The target was a DUF4154 domain-containing protein from Sphingomonas.

Target sequence: MRKRNLLGGLLLLALPWQAGAELNVQVAARVVSFLQPPPNGAVQAAIVFQPGNAVSEADATSIERAIGGGVAAGRASIRTRRVPISSLGTLGNYRAAFVTAGLRDEQPGIAAAAARGSVVTITSDQACVQAARCVVGISSTPRVQITVSRAAARAANVRFGSAFLMLVKEI

Starting nanobody, numbered sequentially along the chain: QVQLQESGGGLVEAGGSLRLSCLGSGLISSLYYAGWFRQAPGKEREFVASIRIRDGSTNYADSVKGRFTISRDNAKNTVYLQMSSLKPEDTAVYYCAGKRIGSPTVWGQGTQVTVSS

Co-folded model of the target and the binder:
Amino acid sequence: MRKRNLLGGLLLLALPWQAGAELNVQVAARVVSFLQPPPNGAVQAAIVFQPGNAVSEADATSIERAIGGGVAAGRASIRTRRVPISSLGTLGNYRAAFVTAGLRDEQPGIAAAAARGSVVTITSDQACVQAARCVVGISSTPRVQITVSRAAARAANVRFGSAFLMLVKEI
Amino acid sequence: QVQLQESGGGLVEAGGSLRLSCLGSGLISSLYYAGWFRQAPGKEREFVASIRIRDGSTNYADSVKGRFTISRDNAKNTVYLQMSSLKPEDTAVYYCAGKRIGSPTVWGQGTQVTVSS
């Protein structure tokens, strides 16, 4: 019982940050592996964030930490690099874009940049997918669910195989 | 709501044939895709075959291409998997899946296929 009182207070401060906002990078890597054509070898993914936006920066750090030196997915290894919204012109250099939380006002520009480069957008922000501004949304609570926006995928010329699409919710 | 029930599984010798059926309780013609997956003990569930309901186009896993055929009969509300040239490696529980847009994929309870050498 010695630490029970401190845990309650500390957990409350941490929980609003982690609940529902953190991207499951293992699931995200698997999504990338189901692209058509499937990637192999080293794959670069952008972590799209807004400097000075605390929510976006925290999410970017969480994704970066979870990826670490890379995450294996099928025949590919996913590595990440931070890309600020001021550098969206470089987004076409990446196979995928992890769109951080807190970017509601920036999502249309991110979607346009991703579409120009045929870059799959993957996010934990379900509103982005519901608005057809992101291709893939991943939620982990209460259970892992992947949602694909058919409209956003079409706009970005992003294709997945039917095997994968049967395992996800398409909207 | 569509519910799916598989049948036709069983024990068959290598080189033999088997036809699996997947009966829908709701109209399978309302599905976007129908498909078959399988799961061997200790392994992840893997894709076998799919059919797009609107135009009948099919897709197969490389491991079954040329040996298995997926089809559907909208009048009988049934999806089929015709399996030929069966191998012991085809031993698994076979699941039928039905997909609509805007809803989660529906799964059957599975039917066991065992291929003996």
């Amino acid at each position: 019982m010695r630490k029970r009182n401190l845990l309650g207070g500390l957990l409350l401060l941490a929980l609003p940050w982690q609940a529902g906002a953190e991207l499951n990078v293992q699931v995200a890597a698997r999504v990338v592996s189901f692209l058509q054509p499937p990637p192999n070898g080293a794959v670069q993914a952008a972590i799209v964030f807004q400097p000075g936006n605390a929510v976006s920066e925290a999410d970017a750090t969480s994704i970066e930490r979870a990826i670490g030196g890379g995450v294996a997915a099928g025949r590919a290894s996913i590595r990440t690099r931070r890309v600020p919204i001021s550098s969206l012109g470089t987004l076409g250099n990446y196979r995928a874009a992890f769109v951080t939380a807190g970017l509601r006002d920036e999502q249309p520009g991110i979607a346009a940049a991703a579409a120009r480069g045929s870059v799959v957008t993957i996010t934990s922000d379900q509103a982005c997918v519901q608005a057809a501004r992101c291709v893939v949304g991943i939620s982990s609570t209460p259970r892992v669910q992947i949602t694909v926006s058919r409209a956003a995928a079409r706009a970005a010329n992003v294709r997945f195989g039917s095997a994968f699409l049967m395992l996800v919710k398409e909207i | 709501q569509v519910q799916l029930q598989e049948s036709g599984g069983g024990l068959v010798e290598a080189g033999g044939s088997l036809r699996l059926s997947c009966l829908g309780s709701g109209l399978i013609s309302s599905l976007y895709y129908a498909g078959w997956f399988r799961q061997a003990p200790g392994k992840e569930r893997e894709f076998v075959a799919s059919i797009r309901i609107r135009d009948g186009s099919t897709n197969y896993a490389d491991s079954v291409k040329g040996r298995f055929t997926i089809s559907r009969d909208n009048a009988k509300n049934t999806v089929y998997l015709q399996m030929s040239s069966l191998k012991p490696e085809d031993t698994a529980v076979y699941y039928c899946a039905g997909k609509r847009i805007g809803s989660p994929t529906v799964w059957g309870q599975g039917t066991q296929v065992t291929v003996s050498s």

All structures and binding outcomes below were computational predictions, and none was measured experimentally.

## Step 1

Binding was evaluated for S50->R + N59->T + I101->P, which greatly hurt predicted binding. In the starting design, CDR2 residues S50 and N59 had hydrogen-bonded to target S162, while I101 in CDR3 lay against target R150, E170 and I171. The variant could not be placed reliably, leaving no new contacts to inspect. Arginine may have been too bulky, or proline may have distorted the loop. The starting design was kept.

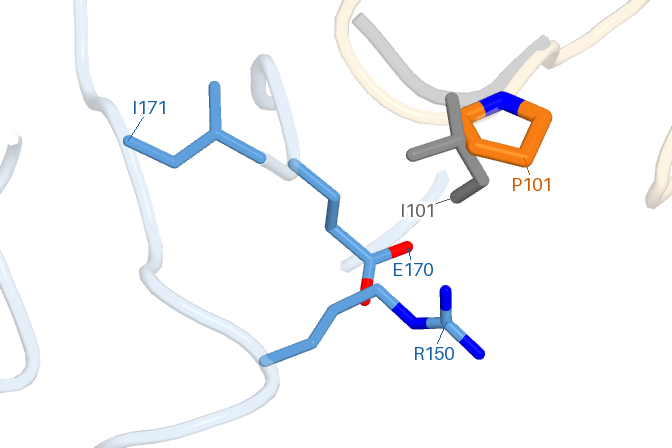
I101->P superposed on the earlier pose near target R150, E170 and I171, with the old side chain gray, the new one orange and target residues blue. Only one of the repeated predictions is pictured each time, with dashes for its possible hydrogen bonds; a bond that most other predictions lack is treated as absent in the text.

## Step 2

In this binder, Y32->D + G102->E + T105->W sharply reduced predicted binding. Y32 in CDR1 had only grazed the target. In CDR3, G102 had made a backbone-to-backbone hydrogen bond with target E170, and T105 had bonded to the backbone of target M166. No credible complex emerged. Repulsion between the new acids and E170 was one possible cause, and loss of the threonine hydroxyl another.

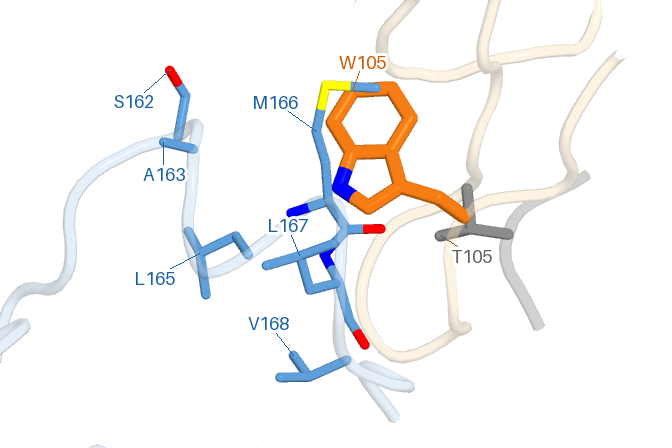
T105->W superposed on the earlier pose, with target S162, A163 and L165 to V168.

## Step 3

The predicted affinity for Y32->R + Y33->M + N59->S improved. R32 formed a salt bridge with target E170, although it also approached the like-charged target R150. M33 rested on target S162 and M166, as tyrosine had, while S59 gave up the hydrogen bond to S162. The salt bridge plausibly outweighed the costs, but no substitution was tested alone. This variant became the best design so far.

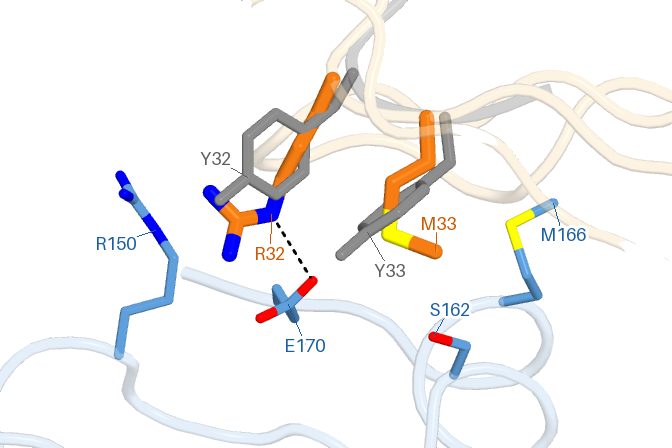
Y33->M and Y32->R with target R150, S162, M166 and E170.

## Step 4

When R32->H + K99->N + I101->K was introduced, the model predicted much looser binding. K99 in CDR3 had hydrogen-bonded to the backbone of target L165 and V168 and, like R32, paired with target E170. The variant had no dependable pose. Histidine and asparagine probably could not replace those salt bridges, and K101 may have been repelled by target R150. The step 3 design was retained.

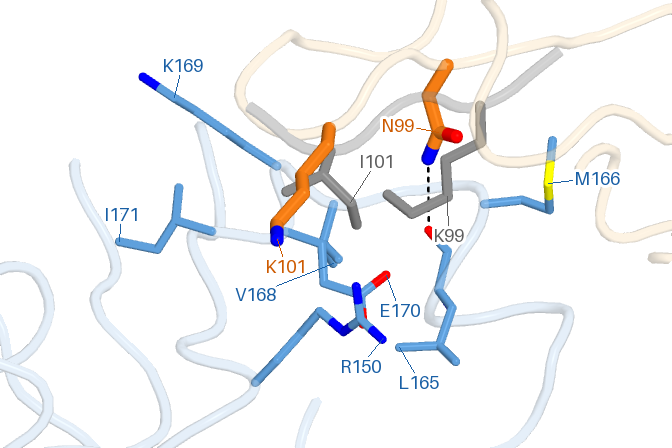
K99->N and I101->K with target R150, L165, M166 and V168 to I171.

## Step 5

Evaluation of A34->I + A97->Y + G102->Q showed that it severely hurt predicted binding. A34 in CDR1 and A97 in CDR3 had been at the fringe of target M166, and G102 had bonded to the backbone of target E170. Each substitution enlarged a small residue, which suggested crowding, but the model found no convincing arrangement in which to check this.

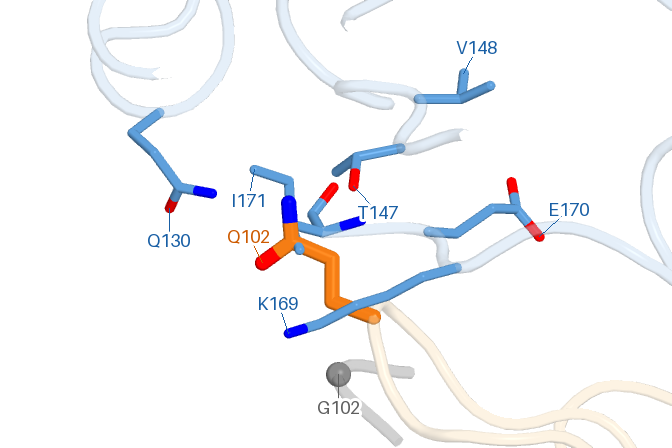
G102->Q superposed on the earlier pose, with target Q130, T147, V148 and K169 to I171.

## Step 6

In this binder, R32->Y + S59->A + T105->F greatly reduced computed binding, and the pose became uncertain. The substitutions removed the groups through which R32 had paired with target E170 and T105 had bonded to the backbone of target M166. S59 had made little contact. As in step 2, an aromatic ring at 105 was a suspect, although its effect was not isolated.

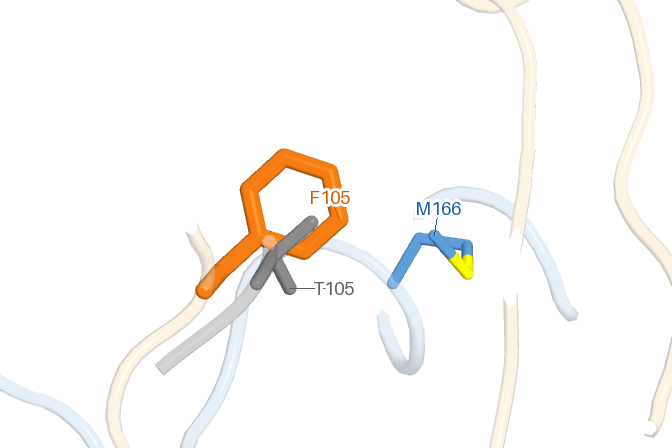
T105->F with target M166.

## Step 7

The predicted affinity for S103->E improved. This CDR3 serine had had no stable target contact, and the glutamate only brushed target K169. Elsewhere, R32 gained packing against target E170, while K99 lost its packing on target L165 and I101 its packing on E170. Attraction to the lysine may have helped, but no salt bridge appeared, and the contacts did not clearly explain the gain. E103 was carried forward.

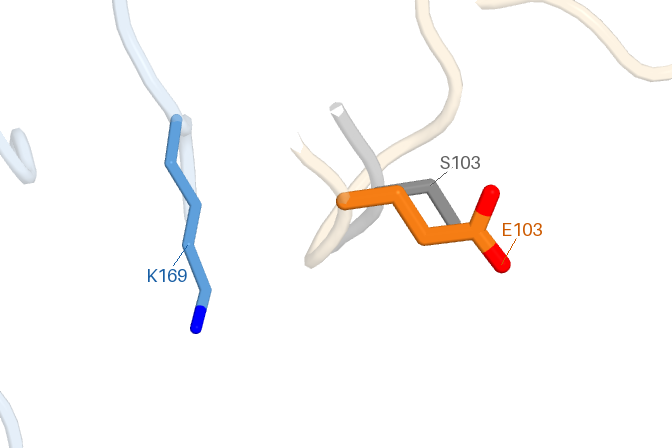
S103->E with target K169.

## Step 8

When R32->Y + M33->R + S59->N was introduced, the model predicted tighter binding. The CDR1 salt bridge to target E170 moved from position 32 to R33, which also kept methionine's packing on target L165 and M166. Y32 lay against target R150 and E170 without the like-charge approach, and N59 restored the hydrogen bond to target S162. Arginine seemed better placed at 33, where its long chain could cover nonpolar surface while its tip reached the acid. This became the best design so far.

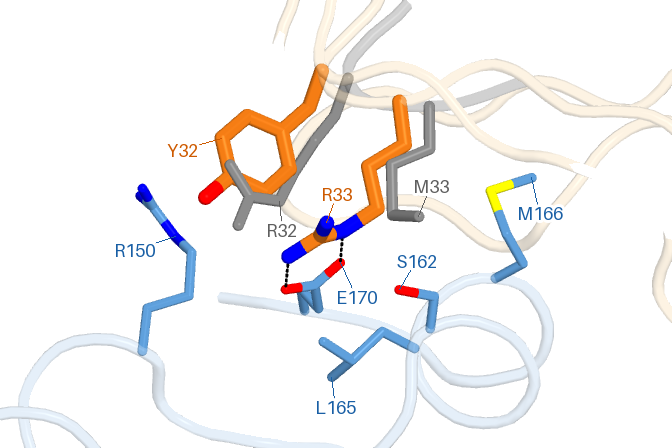
M33->R and R32->Y with target R150, S162, L165, M166 and E170.

## Step 9

Binding was evaluated for Y32->D + R33->G + I101->F, which hurt predicted binding. The nanobody adopted a different pose, with F101 against target V27, R30, I146 and L167 instead of R150 and I171. D32 and G33 made only marginal contact, and the CDR1 salt bridge to target E170 was gone. The new hydrophobic contacts apparently did not compensate, and the step 8 design was kept.

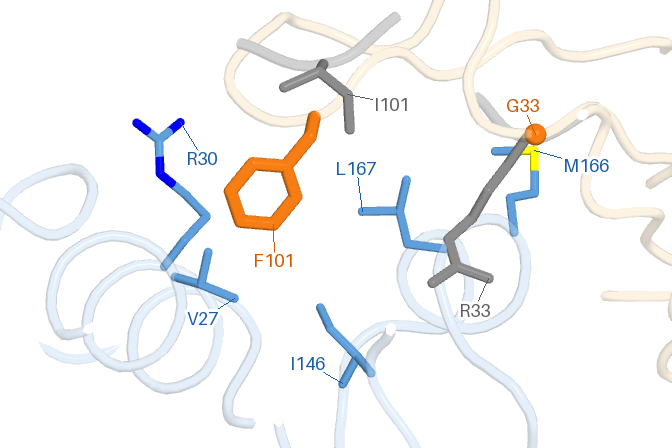
I101->F and R33->G, with the old binder superposed on the new pose, near target V27, R30, I146, M166 and L167.

## Step 10

In this binder, Y32->G + K99->R + I101->F sharply reduced predicted binding, leaving no trustworthy pose. Y32 and I101 had both leaned on target R150, and glycine offered no side chain to do so. Arginine preserved the charge at 99, but its broad tip may not have fitted where lysine met the backbone of target L165 and V168. The individual effects could not be separated.

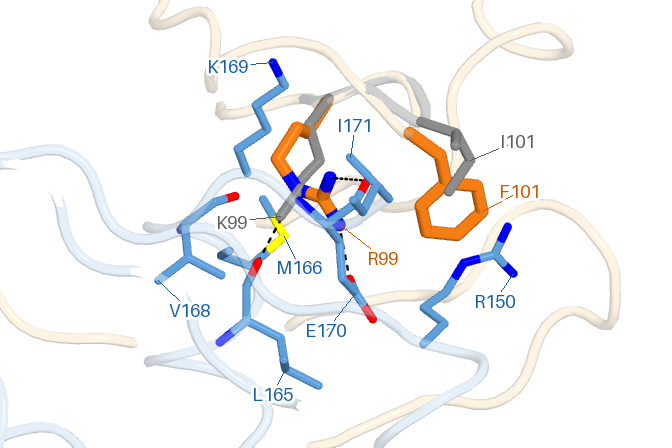
K99->R and I101->F with target R150, L165, M166 and V168 to I171.

## Step 11

The predicted affinity for Y32->K was severely compromised. Lysine gained a salt bridge to target E170, but gave up tyrosine's packing and brought positive charge close to target R150. K99 also lost its hydrogen bond to the backbone of target L165, amid other small shifts. Arginine at 32 had been accommodated in step 3, when residue 33 was neutral. With R33 and K99 already engaging E170, further positive charge probably cost more than it returned.

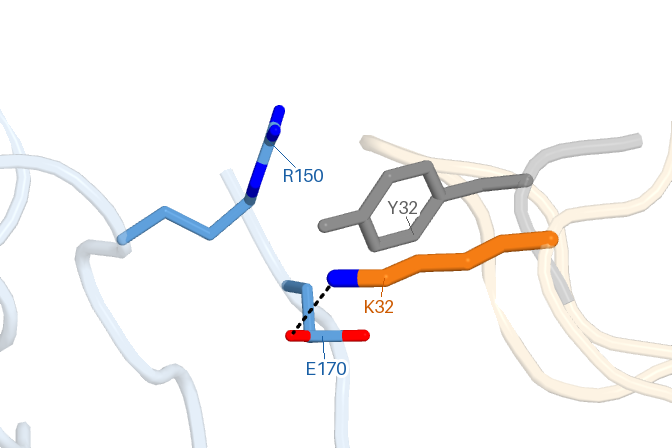
Y32->K with target R150 and E170.

## Step 12

When K99->Q was introduced, the model predicted far looser binding. Glutamine kept the hydrogen bonds to the backbone of target L165 and V168, but lost the salt bridge to target E170 and the packing on target M166 and E170. I101 gained contact with E170. Hydrogen bonding alone thus appeared insufficient at 99, where lysine's charge and aliphatic chain probably mattered.

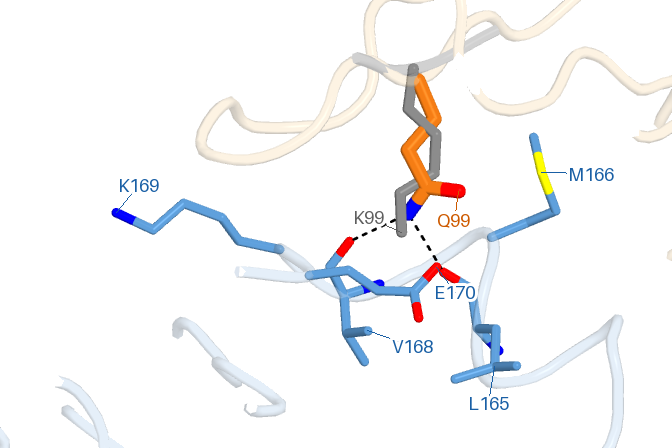
K99->Q with target L165, M166 and V168 to E170.

## Step 13

Evaluation of Y32->K + G35->I + T105->I showed that it greatly hurt predicted binding, and the complex could not be modelled with confidence. Y32->K had already been damaging alone. Isoleucine may also have crowded target M166 at CDR1 position 35, and at 105 it lacked the hydroxyl for bonding to the M166 backbone.

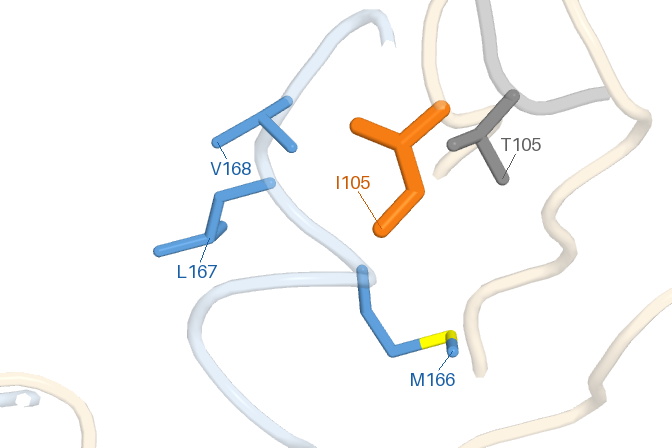
T105->I with target M166, L167 and V168.

## Step 14

In this binder, R33->M reduced predicted binding. Methionine still touched target M166 but lost the packing on target L165 and E170, along with the salt bridge. Y32 also lost its packing on target R150 and E170, although I101 gained contact with E170. This single substitution supported a real contribution from R33 in step 8, perhaps partly through positioning Y32.

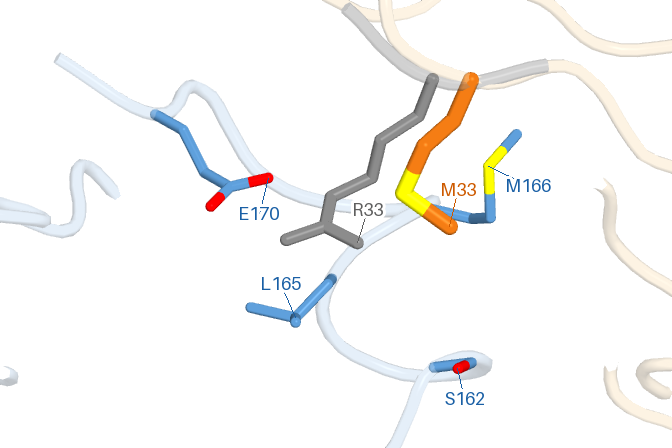
R33->M with target S162, L165, M166 and E170.

## Step 15

The predicted affinity for I101->Y was severely compromised. Tyrosine stayed against target R150 but exchanged target I171 for E170. Y32 gained a hydrogen bond to E170 yet lost its packing on R150, while R33 lost both its salt bridge and its packing on target L165. The larger ring seemed to have disturbed the neighbouring CDR1 contacts.

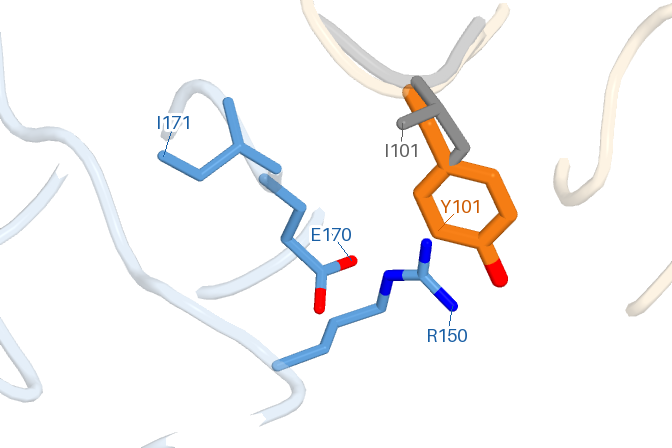
I101->Y with target R150, E170 and I171.

## Final design and target preferences

The step 8 design was the best overall. It differed from the start only by Y33->R + S103->E, and had far better predicted binding and a confidently modelled interface.

Final sequence: QVQLQESGGGLVEAGGSLRLSCLGSGLISSLYRAGWFRQAPGKEREFVASIRIRDGSTNYADSVKGRFTISRDNAKNTVYLQMSSLKPEDTAVYYCAGKRIGEPTVWGQGTQVTVSS

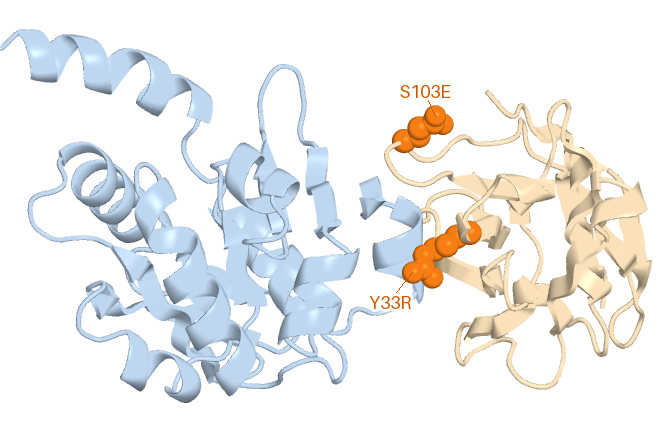
The whole final complex, with the target pale blue, the binder pale orange and side chains that differ from the start as orange spheres.

The predictions favored long, positively charged side chains, binder R33 and K99, that paired with target E170 while lying against target M166. Next to target R150, they favored neutral packing from binder Y32 and I101, the latter also reaching target I171. Glutamate was preferred to serine at binder position 103, near target K169.

Binder G102 and T105 bonded to the target backbone, and N59 to target S162, although these residues were never varied alone. Framework residues F37, F47 and W107, never substituted, joined S50 in covering the helical surface at target S162, A163, M166 and L167.

The predictions argued against removing the charge at binder position 33 or 99, adding lysine at 32 beside R33, or placing tyrosine at 101. Less certainly, since the evidence came from combined substitutions, they disfavored larger side chains at 34, 35, 50, 97, 102 and 105.